Interviewer: The target is Mth938-like domain-containing protein, or one domain of it: MKITHYSFGKIVINGNEYTQDIIVFHDSVFPSWWRKQGHSLCIEDLGEVLKKDVKILVVGTGAYERMQVPQSLIEELKQRGIETFVYETEKAVAVFNQLLAEGKAVAGAFHLTC
The starting incumbent is a nanobody of 121 residues, numbered straight along the chain: QVQLVESGGGLVQAGGSLRLSCTASGYSISLFSPAWYRQAPGKERELVAAISTSGKTYYADSVKGRFTISRDNTKNTVSLQMDSLKPEDTAVYYCNAASNNIELGVYGEFWGQGTQVTVSS

Predicted starting complex, target first:
């Protein structure tokens, strides 16, 4: 699994192009990722992550960081054994690729637009 | 807590210009991604323009080429220069600042009170 391209509104993963928000795992993708509140991430949005043995979550907040990641969510994920890193999406993609290449149990949750 | 105060709204004829200003207090605006939103009566609030923390700018298609967002970190302000105004630009304009920088303890989203812009034909 490798993310080869990200630009505003587009991500390319293993040669497949996606134009909607997405969660990426080491062996699969969850495309068309919809959030209960599109502006703010909550635990209910991360059910697919919680189903897997993920230890690190990298969150891309959009090219202009318009998606909010509340501190309370990060604390809840930590209590569940998941360390969370939050960046604007271009950097989040780079960090995800690096952690994946290091063999980490990482997932990426990416907001592709603003 | 960050506090945002807008100014510069008002009434202007179509084709005219206004400059909105937003002053931040509590934290340096450089720690946030500032933005301007607007809301017309009966419509949802929409993103008009934003600056990433690295300085990259975004504009909604409806304002591209007419509006310019800028920030001045020494004055702790964000501005929206609005040129070639149209009646469709009539709305309440809101300053917004957002950060997800958990490592620095600077996170959250903050809104100004809004400033009315009215463009007459």
């Amino acid at each position: 699994m490798k993310i080869t391209h990200y630009s505003f509104g587009k991500i390319v993963i293993n040669g497949n192009e996606y134009t909607q928000d997405i969660i990426v795992f080491h062996d699969s993708v969850f495309p068309s990722w919809w959030r209960k509140q599109g502006h703010s991430l909550c635990i209910e949005d991360l059910g697919e992550v919680l189903k897997k043995d993920v230890k690190i979550l990298v969150v891309g907040t959009g090219a202009y960081e318009r998606m909010q990641v509340p501190q309370s969510l990060i604390e809840e994920l930590k209590q569940r054994g998941i360390e969370t890193f939050v960046y604007e999406t271009e950097k989040a993609v780079a960090v995800f690729n690096q952690l994946l290449a290091e063999g980490k149990a990482v997932a990426g949750a990416f907001h592709l637009t603003c | 807590q960050v506090q945002l105060v807008e100014s510069g709204g008002g009434l202007v004829q179509a084709g005219g210009s206004l400059r909105l200003s937003c002053t931040a207090s509590g934290y340096s605006i450089s720690l946030f991604s500032p933005a301007w939103y607007r809301q017309a009566p009966g419509k949802e609030r929409e993103l008009v323009a934003a600056i990433s923390t690295s300085g990259k700018t975004y504009y909604a298609d409806s304002v591209k080429g007419r509006f310019t967002i800028s920030r001045d970190n020494t004055k702790n302000t964000v501005s929206l220069q609005m040129d070639s105004l149209k009646p469709e630009d009539t709305a309440v304009y809101y300053c917004n600042a957002a950060s997800n920088n958990i490592e620095l303890g600077v996170y959250g989203e903050f809104w100004g009170q809004g400033t009315q812009v009215t463009v007459s034909s």
Where on the target does it sit?

Designer: On the loop running from A63 to P70, where E65 is negative and R66 positive. Around it lie F8, H39, T61, V86, E88 and C114, plus Q71, I74 and E90 in helices. The nanobody reaches this site with all three CDRs. The structures are computed, and so is every verdict on whether a swap strengthens, weakens or preserves binding; nothing here is measured.

Interviewer: Start in CDR1. Does the S to Y at position 33 mutant outperform the incumbent at binding?

Designer: No, it's predicted to underperform, and by a lot. In the incumbent, the S33 side chain hydrogen-bonds to the target's R66 and to the backbone of Y64, while its own backbone also bonds to R66. With tyrosine, the model can't settle on a placement, so there are no new contacts to trust. My inference is that the ring is too big for a spot that suits a small polar residue. The incumbent stays.

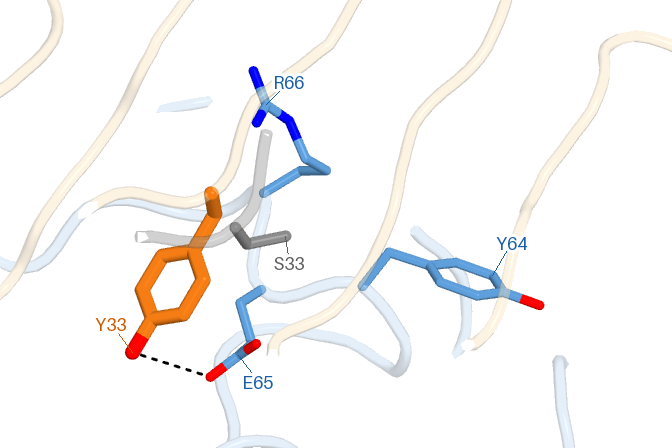
S to Y at position 33, with the old side chain gray, the new one orange, and the target's Y64, E65 and R66 blue. Only one of the repeated predictions is pictured each time, with dashes for its possible hydrogen bonds; the text follows the consensus of the predictions, so the two can differ.

Interviewer: Now CDR3. Is A to I at position 98 something I'd regret ordering, binding-wise?

Designer: No, the predictions say it improves binding. A98 only grazes the target's E65, R66 and Q68, whereas I98 packs against R66. Presumably the larger greasy side chain simply covers more surface. Nearby, T53 in CDR2 also picks up contact with E65. This mutant becomes the incumbent, so I98 is carried forward.

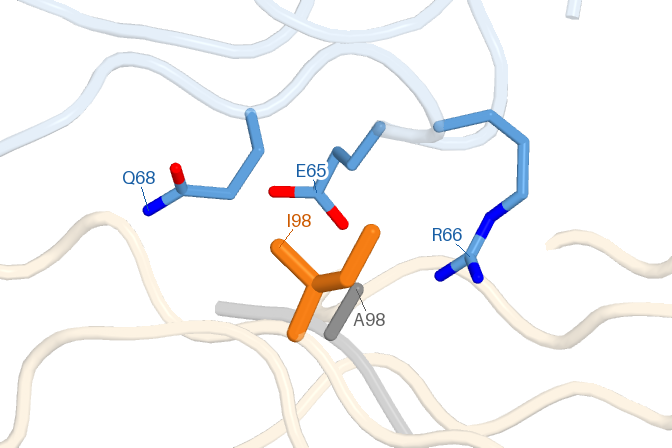
A to I at position 98, near the target's E65, R66 and Q68.

Interviewer: Two swaps together: S to Y at position 33 and T to H at position 53, in CDR2. Is binding better after them, or not?

Designer: Not better; it's modelled as worse. Y33 packs on the target's Y64 and E65 and keeps its backbone bond to R66, but the serine side chain's hydrogen bonds are gone. T53 bonded to E65 through both side chain and backbone; H53 holds nothing steadily. Lost hydrogen bonding is a plausible reason, though the pair can't show how much each swap costs. The incumbent stays.

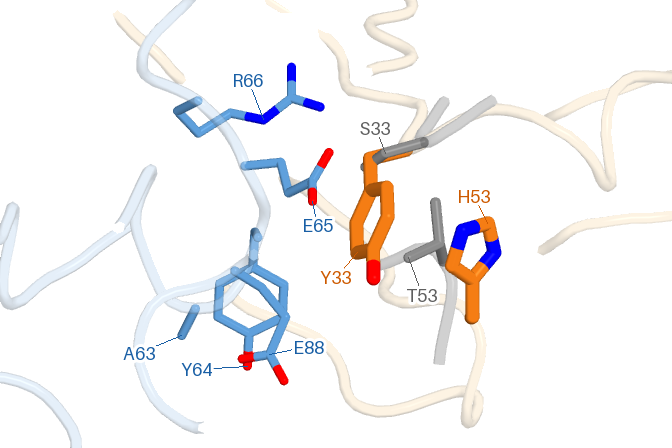
S to Y at position 33 and T to H at position 53, near the target's A63, Y64, E65, R66 and E88.

Interviewer: Another pair: S to P at position 52, in CDR2, and I to S at position 98. Does that mutant outperform the incumbent?

Designer: No, it's expected to underperform badly. P52 still packs on the target's Y64 and adds E65. S98 trades the isoleucine's packing on R66 for a hydrogen bond to Q68. Losing that greasy contact may be part of the problem, but the two swaps aren't separated. The incumbent stays.

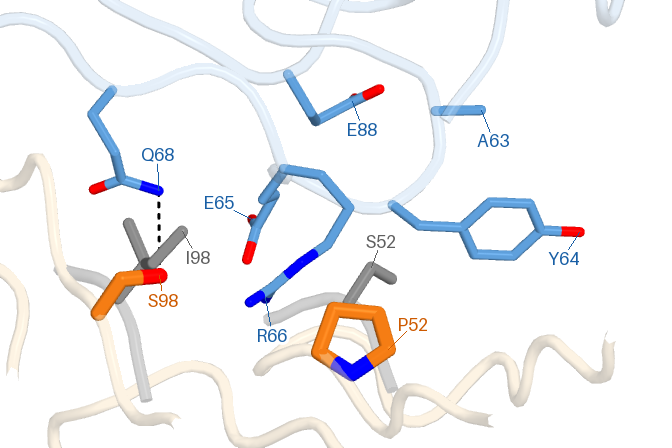
S to P at position 52 and I to S at position 98, near the target's A63, Y64, E65, R66, Q68 and E88.

Interviewer: Next, T to F at position 57, in CDR2, with N to H at position 96, in CDR3. Something I'd regret ordering?

Designer: Probably; predicted binding gets worse. Yet the direct contacts survive: residue 57 keeps its backbone hydrogen bond to the target's Y64, and residue 96 keeps its bond to R66. The contacts don't explain the drop, or say which swap causes it. The incumbent stays.

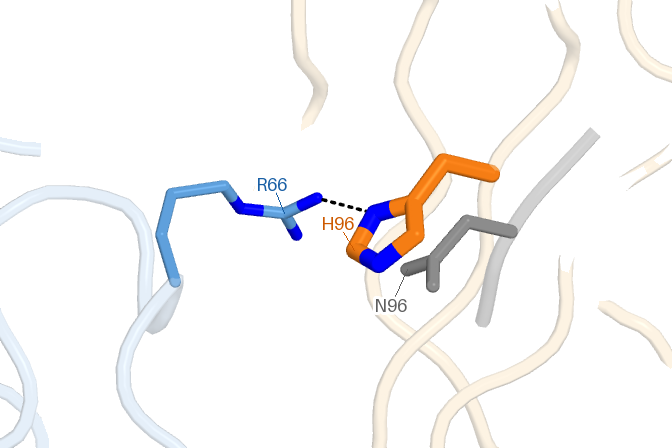
N to H at position 96, near the target's R66.

Interviewer: Back to 98, with I to E this time. Is binding better, or not?

Designer: Not. It's computed to be far worse. I98 packs on the target's R66; for E98 the model offers no placement it trusts. You might expect a negative charge to pair with R66, but the likelier reading is that this spot favors a greasy side chain over a charged one. The incumbent stays.

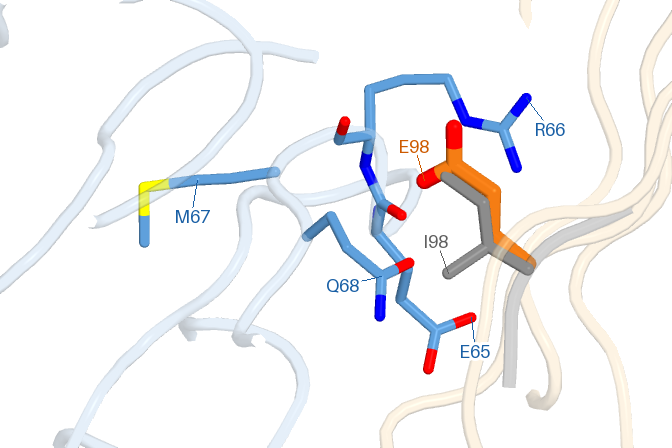
I to E at position 98, near the target's E65, R66, M67 and Q68.

Interviewer: N to D at position 100, in the middle of CDR3. Does it outperform the incumbent?

Designer: No, the prediction has it underperforming. The N100 side chain hydrogen-bonds to the target's backbone at M67 and V69 and packs on V86. D100 is nearly the same size but makes only glancing contact there. I infer that the neutral amide suits this stretch of backbone and a negative charge doesn't. The incumbent stays.

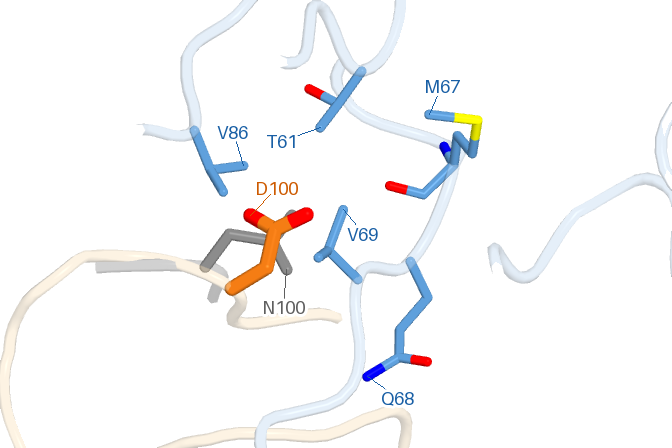
N to D at position 100, near the target's T61, M67, Q68, V69 and V86.

Interviewer: Two CDR2 swaps: T to S at position 53 and Y to S at position 58. Any regrets there?

Designer: Probably; binding is predicted to get much worse. S53 keeps both hydrogen bonds to the target's E65 but no longer packs on it. Y58 packs on Y64 and C114, and S58 reaches only Y64. Lost packing is a reasonable suspect, but this mutant alone can't divide the blame. The incumbent stays.

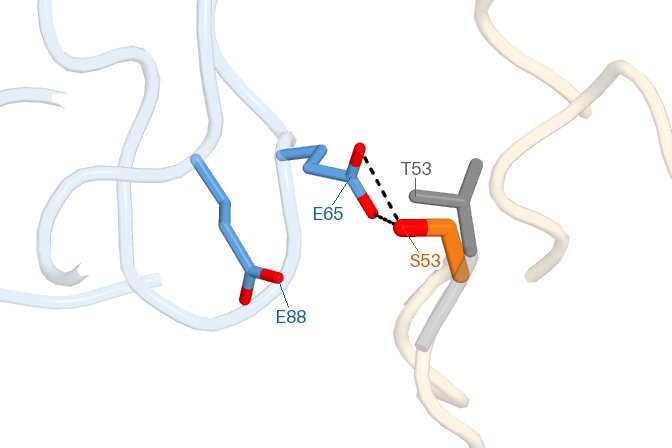
T to S at position 53, near the target's E65 and E88.

Interviewer: Then take 58 by itself, Y to A. Is binding better, or not?

Designer: Not; it's modelled as far worse. A58 still touches the target's Y64 but loses C114, and S33 loses its side-chain bonds to R66 and the Y64 backbone. The likely cause is the missing bulk of the aromatic ring. So losing Y58 is enough for a large predicted drop, while the effect of S53 remains unknown. The incumbent stays.

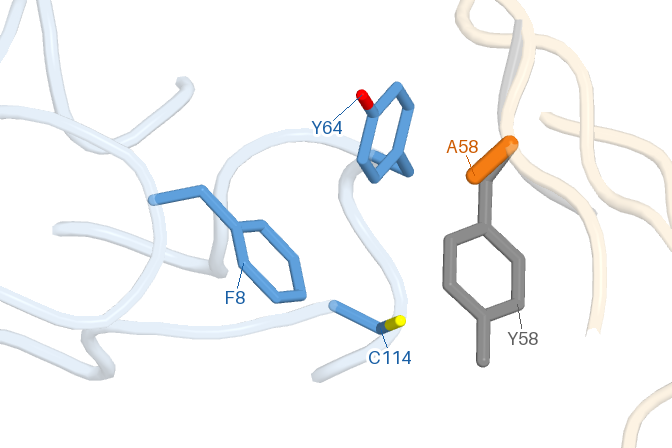
Y to A at position 58, near the target's F8, Y64 and C114.

Interviewer: K to W at position 56, also in CDR2. Does it outperform the incumbent?

Designer: No, it's predicted to underperform heavily. K56 packs on the target's Y64 and forms salt bridges with E88 and E90. W56 has no charge to offer them and only brushes Y64. I'd suspect a bulky ring that fits poorly; whether the lost charge matters by itself, this mutant can't say. The incumbent stays.

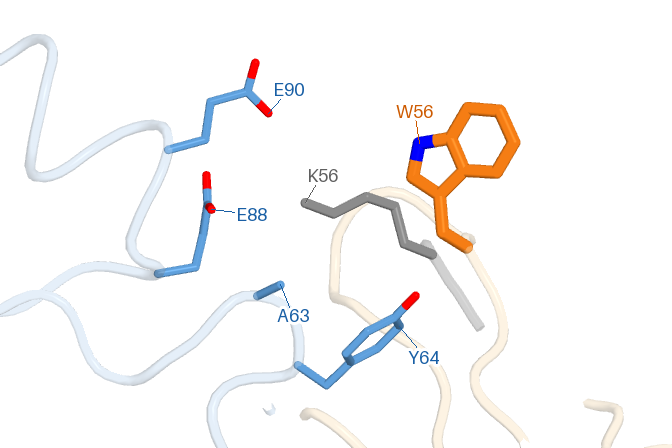
K to W at position 56, near the target's A63, Y64, E88 and E90.

Interviewer: I to K at position 98. Would I regret that one?

Designer: Probably; computed binding gets worse. K98 still packs on the target's R66 and even gains a hydrogen bond to its backbone. But it sets a positive charge beside a positive residue, which plausibly outweighs the gain. The incumbent stays.

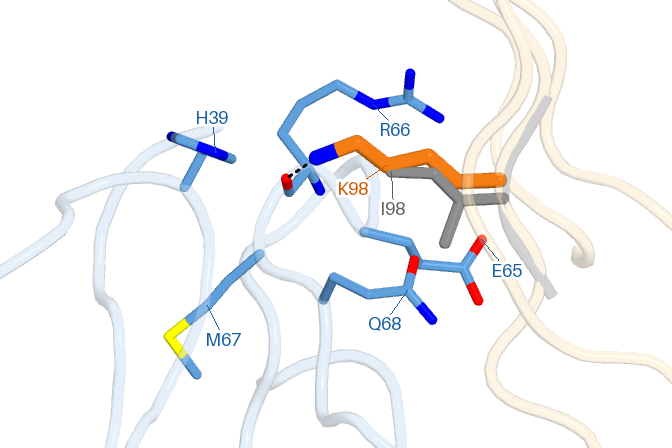
I to K at position 98, near the target's H39, E65, R66, M67 and Q68.

Interviewer: A CDR3 pair: I to Y at position 102 and Y to S at position 107. Is binding better, or not?

Designer: Better, yes, and by a wide margin in the predictions. I102 packs only on the target's I74. Y102 packs on V69, Q71, I74 and V86, and its side chain hydrogen-bonds to the V69 backbone. Y107 packed on P70, Q71 and I74; S107 barely makes contact. Y102's broader reach may well explain the gain, but the swaps weren't split. Both carry forward in the new incumbent.

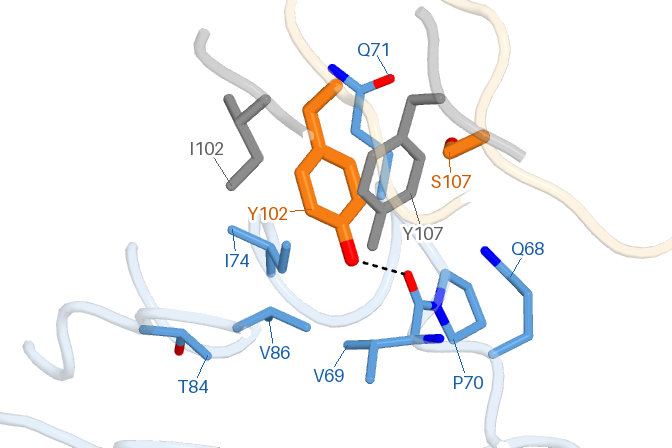
I to Y at position 102 and Y to S at position 107, near the target's Q68, V69, P70, Q71, I74, T84 and V86.

Interviewer: T to D at position 57. Does it outperform the incumbent?

Designer: No, the two are predicted to perform alike. Both T57 and D57 only graze the target's Y64, so there is probably little to gain or lose. The incumbent stays.

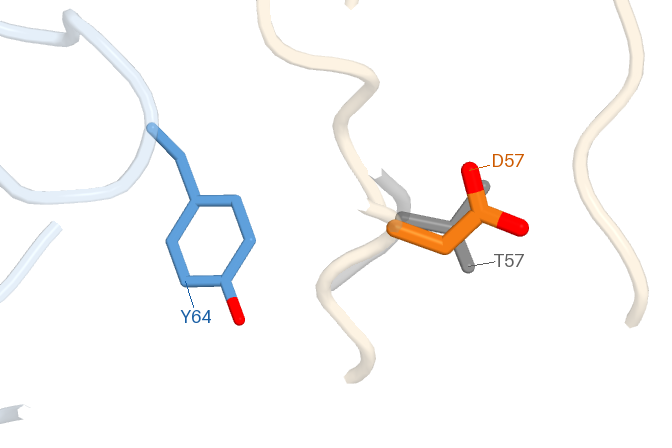
T to D at position 57, near the target's Y64.

Interviewer: P to W at position 34, in CDR1. Something to regret?

Designer: No, it's predicted to improve binding. The contacts hardly say why: W34, like P34, barely meets the target's R66. Beside it, A35 now packs on R66, and the S33 side chain bonds to the backbone of E65 instead of Y64. W34 carries forward in the new incumbent.

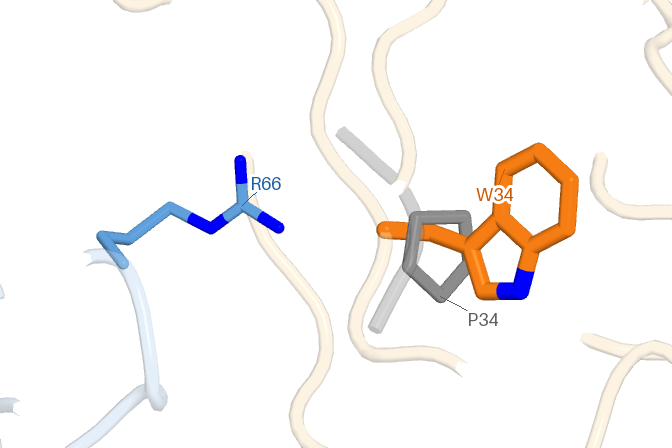
P to W at position 34, near the target's R66.

Interviewer: Two neighbors in CDR3: S to L at position 99 and N to F at position 100. Is binding better, or not?

Designer: Not; it's expected to be far worse. S99's backbone bond to the target's Q68 disappears. F100 packs on T61, E65 and V86, but can't replace the asparagine side chain's hydrogen bonds to Q68 and to the backbone of M67 and V69. That loss is a likely contributor, though the pair isn't separated. The incumbent stays.

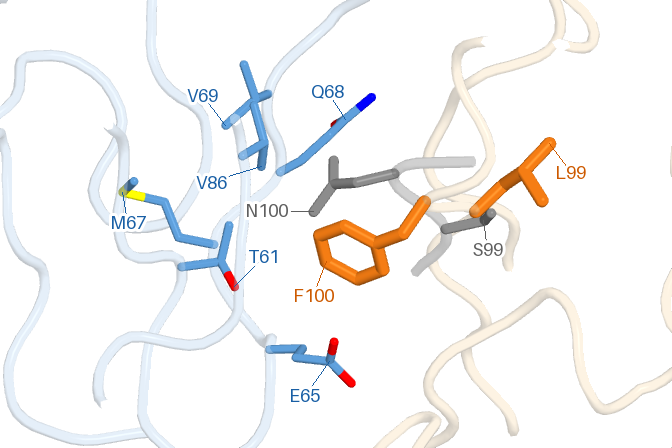
S to L at position 99 and N to F at position 100, near the target's T61, E65, M67, Q68, V69 and V86.

Interviewer: K to S at position 56. Does this mutant outperform the incumbent?

Designer: No, they're predicted to perform alike. S56 gives up the salt bridge with the target's E88 and a hydrogen bond to the A63 backbone, but still packs on Y64. Those polar contacts seem to add little overall. The incumbent stays.

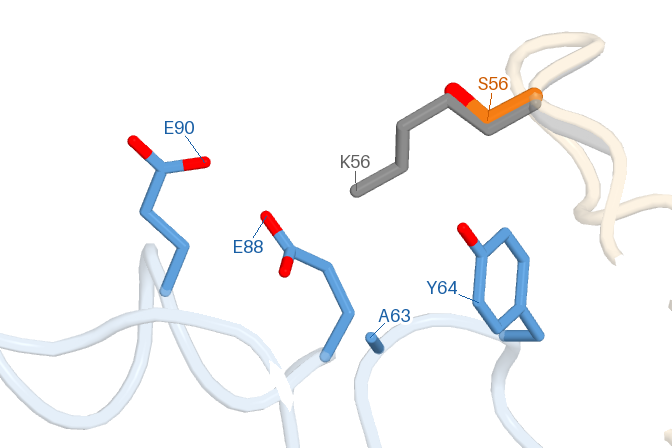
K to S at position 56, near the target's A63, Y64, E88 and E90.

Interviewer: So which design finishes on top?

Designer: The one carrying W34, I98, Y102 and S107, predicted to bind far better than the starting nanobody: QVQLVESGGGLVQAGGSLRLSCTASGYSISLFSWAWYRQAPGKERELVAAISTSGKTYYADSVKGRFTISRDNTKNTVSLQMDSLKPEDTAVYYCNAISNNYELGVSGEFWGQGTQVTVSS

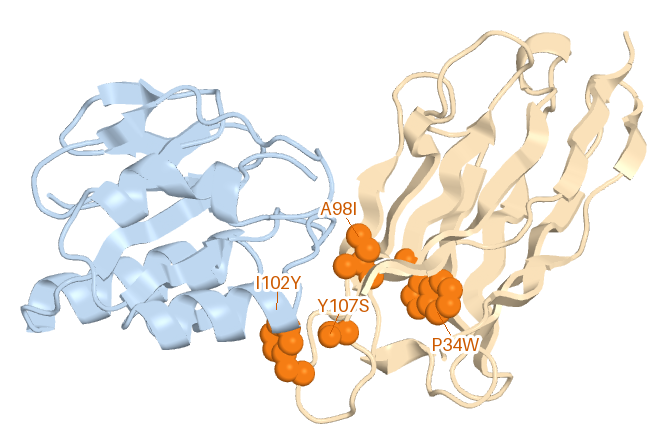
The whole complex, with the target pale blue, the binder pale orange, and the side chains that differ from the start as orange spheres.

Interviewer: What does this target want from a binder?

Designer: The predictions favor a small polar residue at 33, where serine bonds around R66 and tyrosine fails alone. They favor a full aromatic at 58, against Y64 and C114. At 98 they want a greasy side chain on R66: alanine does less, and either charge hurts. At 100 they want asparagine's neutral amide, facing the backbone of M67 and V69; aspartate is worse.

Tyrosine at 102 with serine at 107 is favored as a pair, and tryptophan at 34 helps for reasons the contacts don't show. Position 56 tolerates lysine or serine but not tryptophan, and 57 accepts threonine or aspartate. Positions 52, 53, 96 and 99 changed only alongside other swaps, so their own preferences stay open.

Above all, avoid putting any charge at 98 or a negative one at 100, trimming the ring at 58, or crowding 33 and 56 with large rings. Whether any of these designs really binds is still unknown.